# Nanobody variants against dethiobiotin synthetase BioD

The target was BioD, the ATP-dependent dethiobiotin synthetase of biotin biosynthesis.

Target sequence: MKGLFISGSGTDVGKTFIAQHLIHLLTQSRLVSVRKPVESDCRKVDGGLVTKDALKLLAASNVADDIDTVCPYKFLQCSNAESASKAENVKLSLEQLVDACASDTFVVVEGAGGLLSPLAEDTLNIDLAKSLALPLVIVVKDGLGAINQALLTIKVARQYQLEISCVVLNQFEPNTLNNASAIKHYGQCRVVLYNQALSAQFNQQMSEILALDGPFLV

Starting nanobody (VHH): QVQLVESGGGLVQAGGSLRLACIASGRTSSIVLSAWFRQAPGKEREFVAAITEFNGRTYYGESVKGRFTISRDNAKNTVYLQMNRLKPEDTAVYFCAAADSRDVIIDRPEDYEFWGQGTQVTVSS

The two are predicted to dock like this:
């Protein structure tokens, strides 16, 4: 299985936004499918649930998948996915989430919350990442405390023997904290900085990293 | 399976224009991506342009970007390559290709299952 797993140091770090950028870069040279196997906090409309994150991922993709292939498990409750599924009387398993991510093309999978966020019965986001065995991109919101959050996430990923492609340090606003240098040093990983002013530099660095990891991983 | 037939090649003066057509027949519903490649004598096959079946998204090789336009007519199962401002360097055999697999790098010839026989384009100075 070829692809990337997008996770974050927590909730609201910009995972979906960064994933859209990565999908845009990848789709310049290849067909890319997307998956968000489970999504809570969906919007209720006449006749069903509409995803927020999965639709954004689908819009960035260049393959013909419908939303139910991208995101088969949708829940209304604004909570972690395990709690939402239980509240709506749906029993989810790791095996169902792994099967939902199956693709015959390069796939970008977005997890929910951080690596230790519950997704399904006895299942954390990291269990899905481990089962898929895809290179991990860790999105971290830049700011005070970002180094600690990034390093905790990196340590957990390595305890599960996950391959870390890079950390994306997402600057919602420019700052002079220089957290990227510390995360690179103590985390011993590649760090790429994102903000709107650095969009071109971000694209170049990510393209180089994706080329080094090889888009042809077996 | 899928058969591809190119047409529209020929001799054209530098600065001129030419439109190639690729007509697909057979199990055309299996096509996910259509492309043009070209090969000049003694050179490797070069990516020219591609178009996705799903939503008509287009891709271009760097040497033709801004001069060539790929398009599709689904009613005729035909993919076109409009070539404008032609240069002697565009002289080559042009091949139509199609992929029925979603595991595709767009500019990689090995990922395309079906190929036409090619049509010669010659651009004189």
């Amino acid at each position: 299985m070829k692809g990337l797993f997008i996770s974050g140091s927590g909730t609201d770090v910009g995972k979906t936004f960064i994933a859209q950028h990565l999908i845009h870069l990848l789709t310049q040279s290849r067909l890319v499918s997307v998956r968000k196997p489970v999504e809570s906090d969906c919007r209720k409309v006449d006749g069903g649930l509409v995803t927020k994150d999965a639709l954004k991922l689908l819009a960035a993709s260049n393959v013909a998948d419908d939303i139910d292939t991208v995101c088969p498990y949708k829940f209304l409750q604004c909570s972690n996915a395990e709690s939402a599924s239980k509240a709506e009387n749906v029993k989810l398993s790791l095996e169902q989430l792994v099967d939902a991510c199956a693709s015959d093309t390069f796939v970008v999978v977005e997890g929910a919350g951080g690596l230790l966020s519950p997704l399904a019965e006895d299942t954390l986001n990291i269990d899905l990442a481990k089962s898929l065995a895809l290179p991990l991109v860790i999105v971290v919101k830049d700011g005070l405390g970002a180094i600690n959050q990034a390093l905790l996430t990196i340590k957990v990923a390595r305890q599960y023997q996950l391959e870390i492609s890079c950390v994306v340090l997402n600057q919602f606003e420019p700052n002079t904290l220089n957290n990227a240098s510390a995360i690179k040093h103590y985390g011993q990983c590649r760090v790429v900085l994102y903000n709107q002013a650095l969009s071109a530099q971000f694209n170049q660095q990510m393209s180089e990293i994706l080329a080094l990891d090889g888009p042809f991983l077996v | 399976q899928v058969q591809l037939v190119e047409s529209g090649g020929g001799l054209v003066q530098a600065g001129g224009s030419l439109r190639l057509a690729c007509i697909a027949s057979g199990r055309t519903s299996s096509i996910v991506l259509s492309a043009w490649f070209r090969q000049a004598p003694g050179k490797e096959r070069e990516f020219v342009a591609a178009i996705t079946e799903f939503n008509g998204r287009t891709y271009y090789g760097e040497s033709v970007k801004g001069r060539f336009t790929i398009s599709r007519d689904n009613a005729k199962n035909t993919v076109y390559l409009q070539m404008n401002r032609l240069k002697p360097e565009d002289t080559a055999v042009y091949f139509c290709a199609a992929a029925d697999s979603r595991d595709v790098i767009i500019d990689r010839p090995e990922d395309y299952e079906f190929w036409g026989q090619g049509t010669q384009v010659t651009v004189s100075s």

The site comprised helical BioD residues Thr27 to Ser29, loop residues Lys2, Arg30, Leu31, Asn62 to Ala64, Asp104 and Thr105, and the C-terminal tail. Numbering ran sequentially along each chain, without an antibody scheme. Nothing was measured: all structures and binding effects were computational predictions. Each variant made one nanobody replacement in the working design, the best so far, and was compared with it.

## 1. p.Arg102Phe

In CDR3, Arg102 lay against BioD Val63, formed a salt bridge with Asp65 and made a backbone hydrogen bond to Thr105. The phenylalanine variant was a far poorer predicted binder. It had no reliable placement on the target, perhaps because a rigid, nonpolar ring suited this largely polar patch badly.

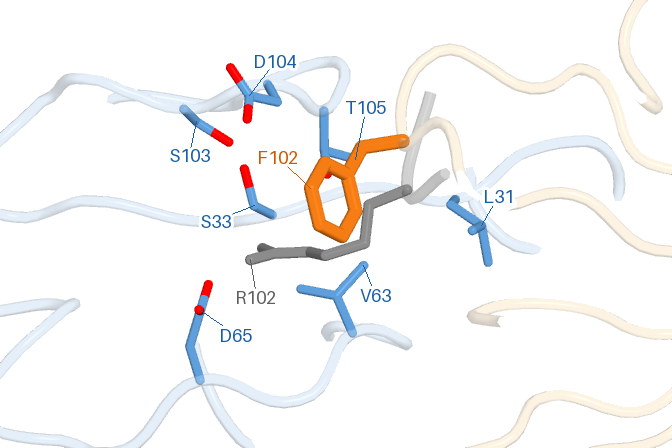
The p.Arg102Phe replacement near BioD Val63, Asp65 and Thr105, with the old side chain gray, the new one orange and target residues blue. The close-ups each come from a single predicted structure, whose polar contacts are dashed; a bond that most other predictions lack is treated as absent in the text.

## 2. p.Asp103Tyr

Asp103 of CDR3 formed salt bridges with BioD Lys2 and Arg30. Tyrosine here was predicted to be severely damaging. The complex could not be modelled with confidence, probably because two positive target residues had lost their negative partner.

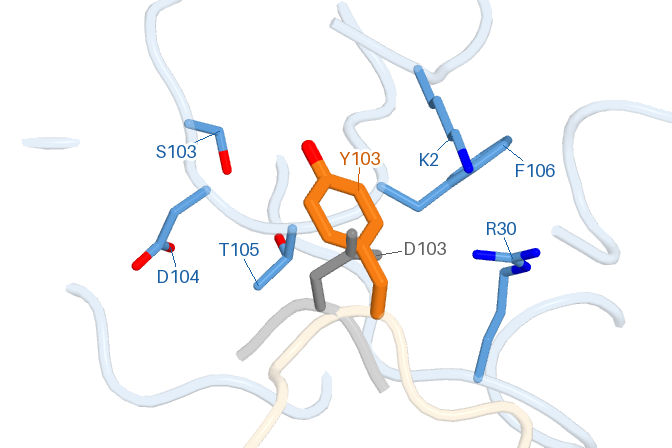
Position 103 with p.Asp103Tyr, beside BioD Lys2 and Arg30.

## 3. p.Tyr59Ala

Tyr59 in CDR2 rested on BioD Gln28 and hydrogen-bonded to Asn62 and the Thr27 backbone. With alanine, the modelled interaction got much weaker. No dependable binding geometry emerged; a methyl group presumably could supply neither the ring's packing nor the hydroxyl's polar contacts.

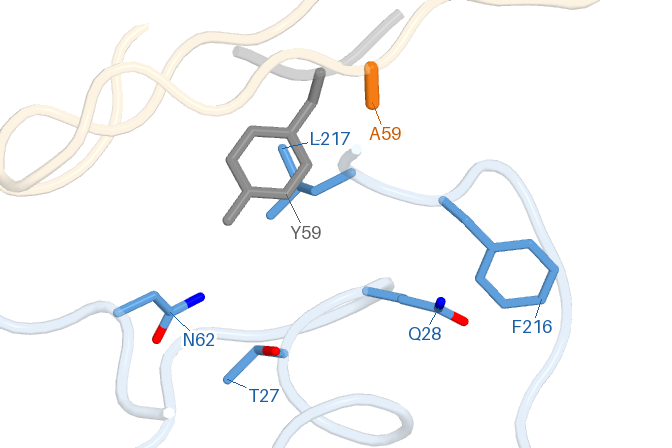
The p.Tyr59Ala replacement with BioD Thr27, Gln28 and Asn62.

## 4. p.Ile106His

Ile106 in CDR3 packed against BioD Ser29 and Arg30, sharing a main-chain hydrogen bond with Ser29. Histidine made a much poorer predicted binder, whose position on BioD was uncertain. It could in principle have kept the main-chain bond, so the flat, polar ring's fit was the likelier problem.

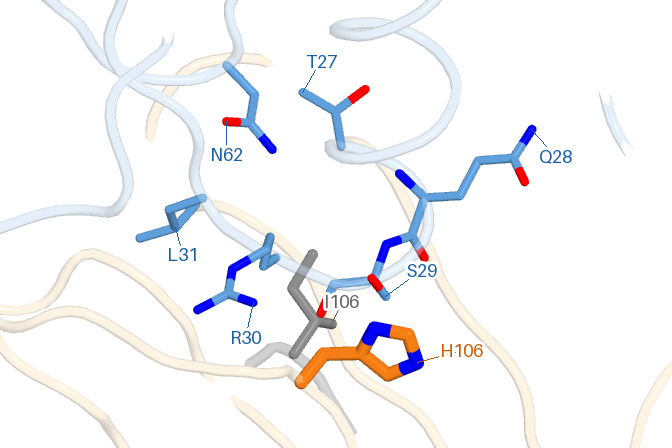
BioD Ser29 and Arg30 around the p.Ile106His replacement.

## 5. p.Arg108Ile

Arg108 of CDR3 leaned on Phe216 in the BioD tail. Isoleucine was predicted to be highly damaging and left no trustworthy model of the complex. The shorter, branched side chain may have lacked the reach, although that contact alone hardly explained so large an effect.

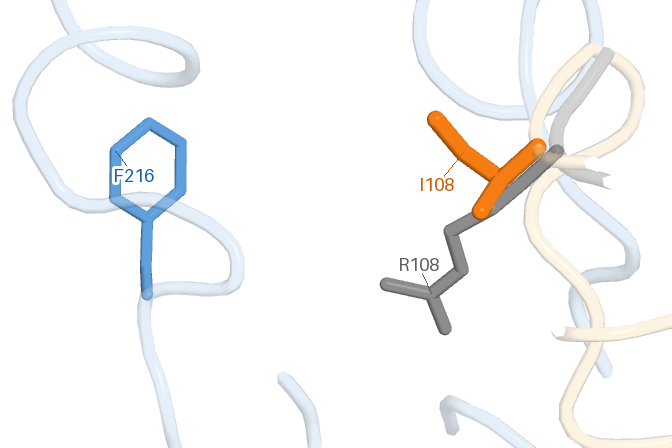
The p.Arg108Ile replacement next to BioD Phe216.

## 6. p.Arg102Asn

Asparagine replaced the CDR3 arginine that contacted BioD Val63, Asp65 and Thr105. The modelled interaction got much stronger, and this variant became the working design.

Asn102 kept the Val63 contact and the backbone hydrogen bond to Thr105, while adding packing on Thr105 and a hydrogen bond to BioD Asp104. The Asp65 salt bridge was evidently dispensable. A compact amide, able to donate hydrogen bonds, seemed to suit this patch better than long arginine or bulky phenylalanine.

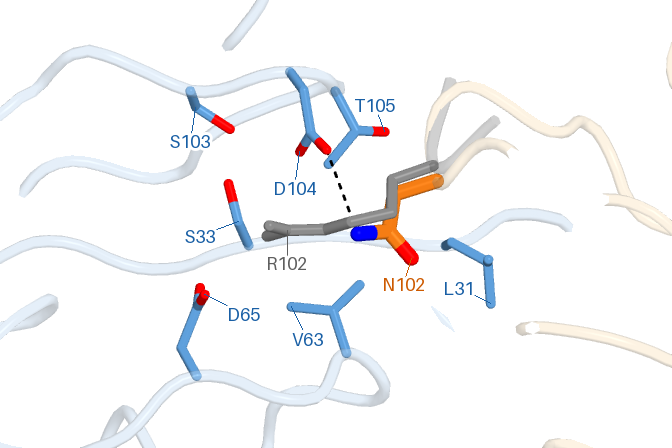
Position 102 with p.Arg102Asn, among BioD Val63, Asp65, Asp104 and Thr105.

## 7. p.Asp103Ala

In the new working design, CDR3 Asp103 paired with BioD Lys2 and Arg30 and also touched Thr105. Predicted binding was far weaker with alanine, and no convincing docked arrangement remained. Since small and large neutral residues had both fared badly, the missing negative charge was the likeliest cause.

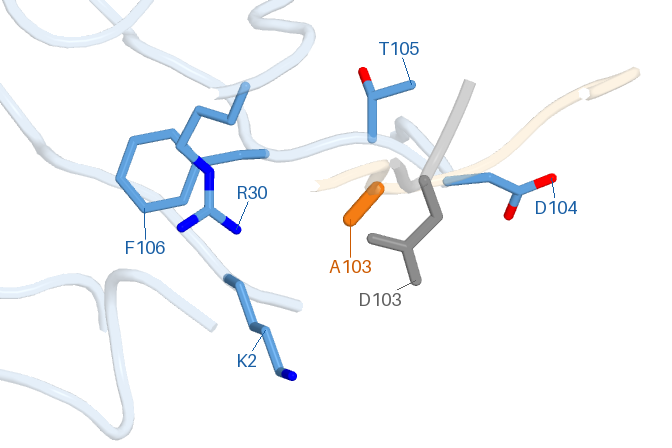
The p.Asp103Ala replacement near BioD Lys2, Arg30 and Thr105.

## 8. p.Arg57Tyr

Arg57 in CDR2 lay against BioD Thr27 and hydrogen-bonded to it. The tyrosine variant was a poorer predicted binder. Its ring sat on BioD Asn62 instead, where a stiff aromatic group may have been awkward to accommodate; the contacts alone did not settle the cause.

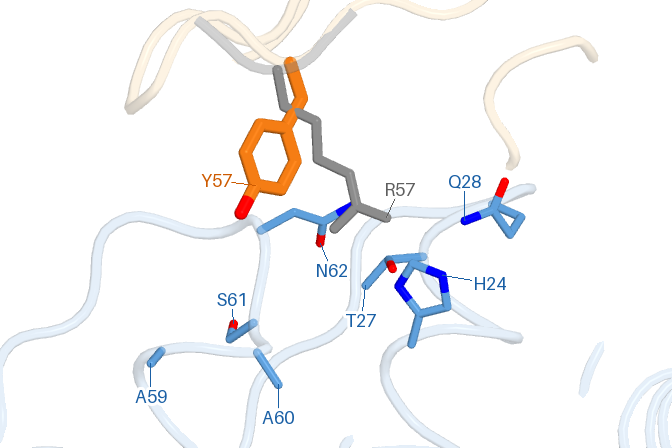
BioD Thr27, Gln28 and Asn62 beside the p.Arg57Tyr replacement.

## 9. p.Ser101Asn

Ser101 of CDR3 only grazed BioD Leu31. Asparagine was predicted to be tolerated, with essentially no change, and serine was kept. Asn101 was just as peripheral, which suggested that neither small polar side chain contributed much.

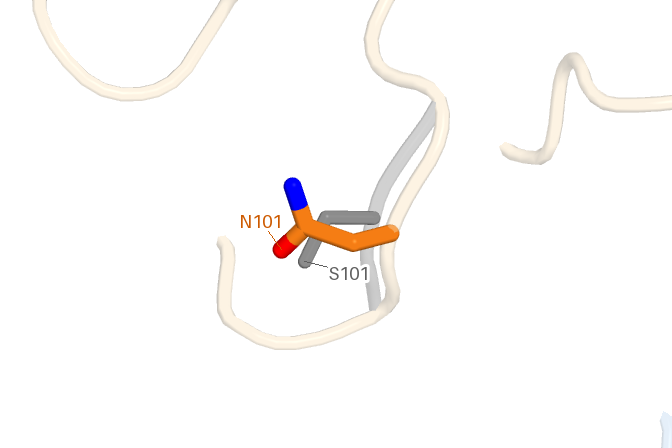
The p.Ser101Asn replacement, with no target residue near enough to be drawn.

## 10. p.Val32Ile

Val32 in CDR1 made marginal contact with BioD Leu31. Isoleucine made the modelled interaction much weaker. Ile32 did pack against Leu31, but nanobody Asn102 lost its contact with BioD Val63. The extra carbon may have nudged CDR3 out of place, at a cost exceeding the local gain.

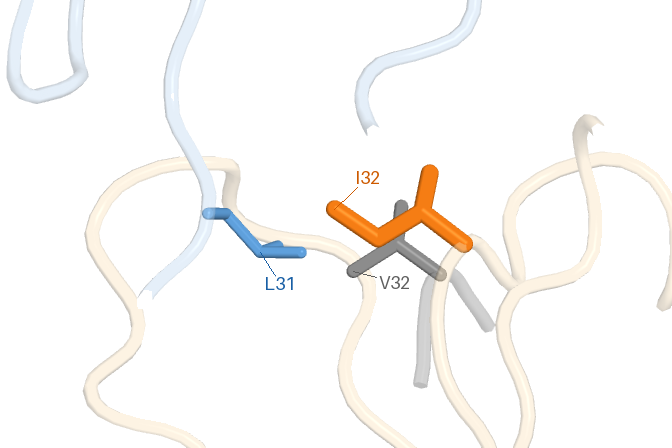
Position 32 with p.Val32Ile, next to BioD Leu31.

## 11. p.Thr52Leu

Thr52 in CDR2 only brushed BioD Leu31 and Asn62. Leucine was predicted to be advantageous and joined Asn102 in the working design. Leu52 packed against both target residues. Its longer, nonpolar side chain probably filled space that threonine had left open, without costing contacts elsewhere.

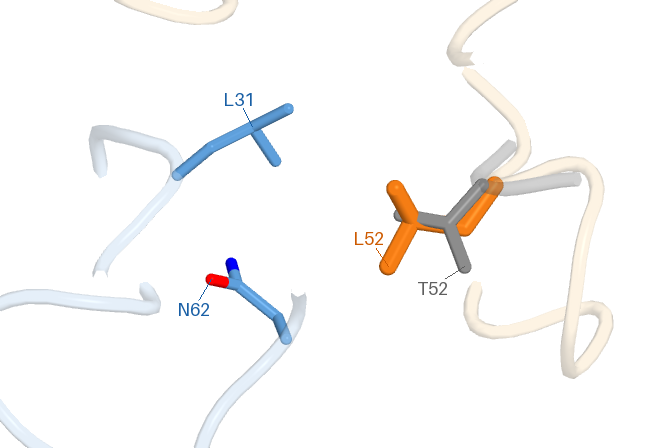
The p.Thr52Leu replacement with BioD Leu31 and Asn62.

## 12. p.Tyr59Arg

Arginine replaced the CDR2 tyrosine that packed on BioD Gln28 and hydrogen-bonded to Thr27 and Asn62. The result was a far poorer predicted binder.

Arg59 still touched Gln28 but made neither hydrogen bond. In addition, nanobody Leu52 lost contact with BioD Leu31, and Arg57 with Thr27. Together with the alanine result, this suggested that tyrosine's rigid ring and hydroxyl helped seat CDR2 as a whole.

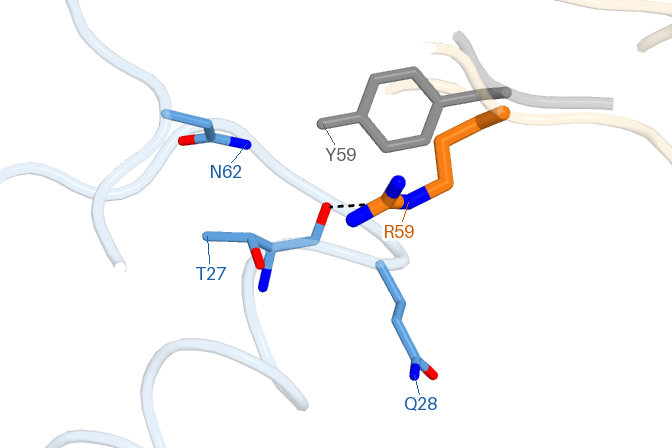
BioD Thr27, Gln28 and Asn62 around the p.Tyr59Arg replacement.

## 13. p.Val104Gln

Val104 in CDR3 sat against BioD Leu31, with a hydrogen bond linking their backbones. The modelled interaction got weaker with glutamine.

Gln104 kept both contacts, and nanobody Ile106 now reached Leu31 too. However, packing was lost between Leu52 and BioD Leu31, Arg57 and BioD Thr27, and Asp103 and BioD Thr105. A longer, polar side chain beside the hydrophobic leucine may have shifted the wider interface.

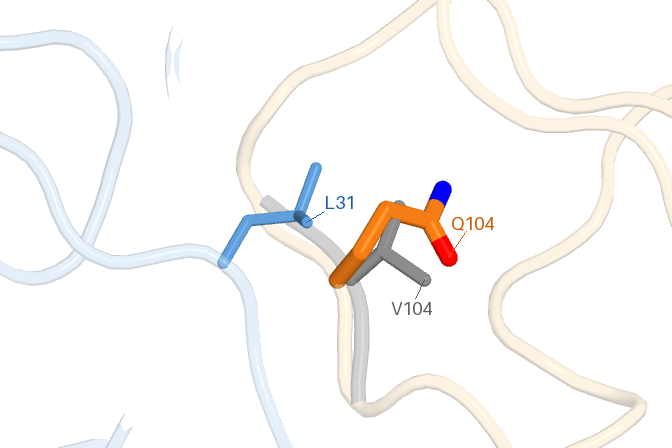
The p.Val104Gln replacement beside BioD Leu31.

## 14. p.Phe54Ser

Phe54 of CDR2 covered BioD Asn62, Val63 and Ala64. Serine was predicted to be very damaging. Ser54 only skimmed Asn62 and Ala64, and a new contact between nanobody Asn102 and BioD Leu31 did not compensate. This loop probably needed the ring's broad nonpolar surface.

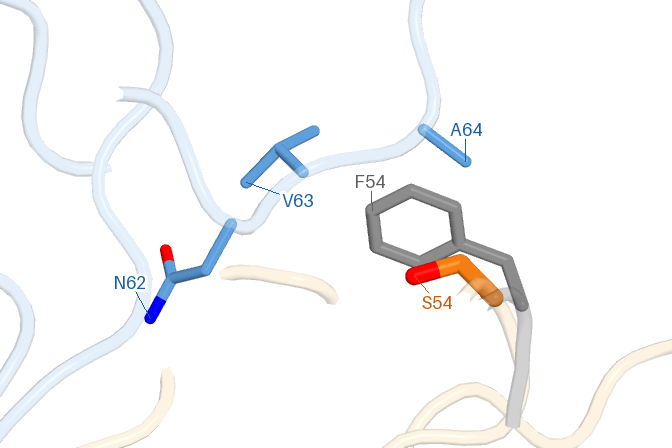
Position 54 with p.Phe54Ser, facing BioD Asn62, Val63 and Ala64.

## 15. p.Arg57Gln

Glutamine replaced the CDR2 arginine that packed on and hydrogen-bonded to BioD Thr27. Predicted binding stayed about the same, and arginine was retained.

Gln57 made no lasting target contact, and nanobody Tyr59 lost its hydrogen bond to the Thr27 backbone. These bonds therefore seemed to matter little, and tyrosine's earlier penalty at position 57 more likely came from its ring than from losing arginine.

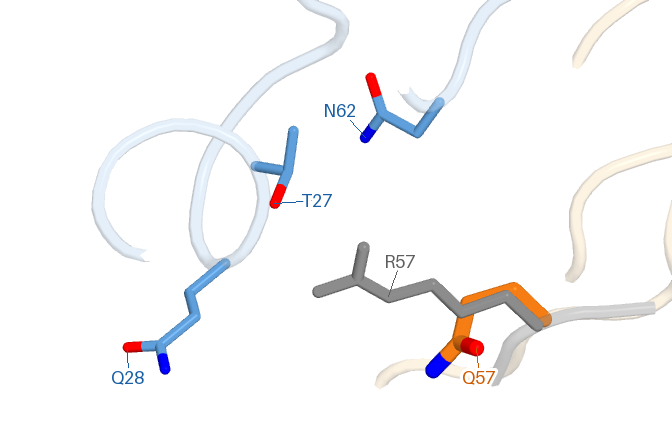
The p.Arg57Gln replacement near BioD Thr27, Gln28 and Asn62.

## The final design

The best design overall carried p.Thr52Leu and p.Arg102Asn. It was a far better predicted binder than the starting nanobody, with a confidently modelled interface.

Final sequence: QVQLVESGGGLVQAGGSLRLACIASGRTSSIVLSAWFRQAPGKEREFVAAILEFNGRTYYGESVKGRFTISRDNAKNTVYLQMNRLKPEDTAVYFCAAADSNDVIIDRPEDYEFWGQGTQVTVSS

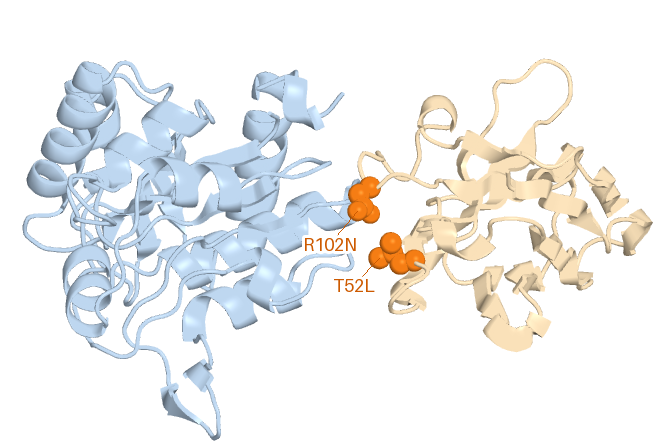
The final complex, with BioD pale blue, the nanobody pale orange and side chains differing from the start as orange spheres.

## What the predictions favored

In CDR3, the predictions favored a compact polar asparagine at 102, near BioD Asp104 and Thr105, and a negative aspartate at 103, facing Lys2 and Arg30. Branched, nonpolar Val104 and Ile106 suited the target's Ser29 to Leu31 stretch, to which their backbones hydrogen-bonded. Ile105, never varied, packed on Arg30.

In CDR2, they favored leucine at 52 against BioD Leu31 and Asn62, phenylalanine at 54 over Asn62 to Ala64, and tyrosine at 59 for both packing and hydrogen bonding. Nanobody positions 57 and 101 accepted glutamine and asparagine, respectively.

The changes to avoid were aromatic rings at 57 or 102, loss of charge at 103, polar replacements at 104 or 106, and removal of the rings at 54 or 59. Isoleucine was also disfavored at 32, despite added packing, and at 108, although Arg108 was not among the final design's main contacts. Extra packing appeared to help only when the rest of the interface stayed in place.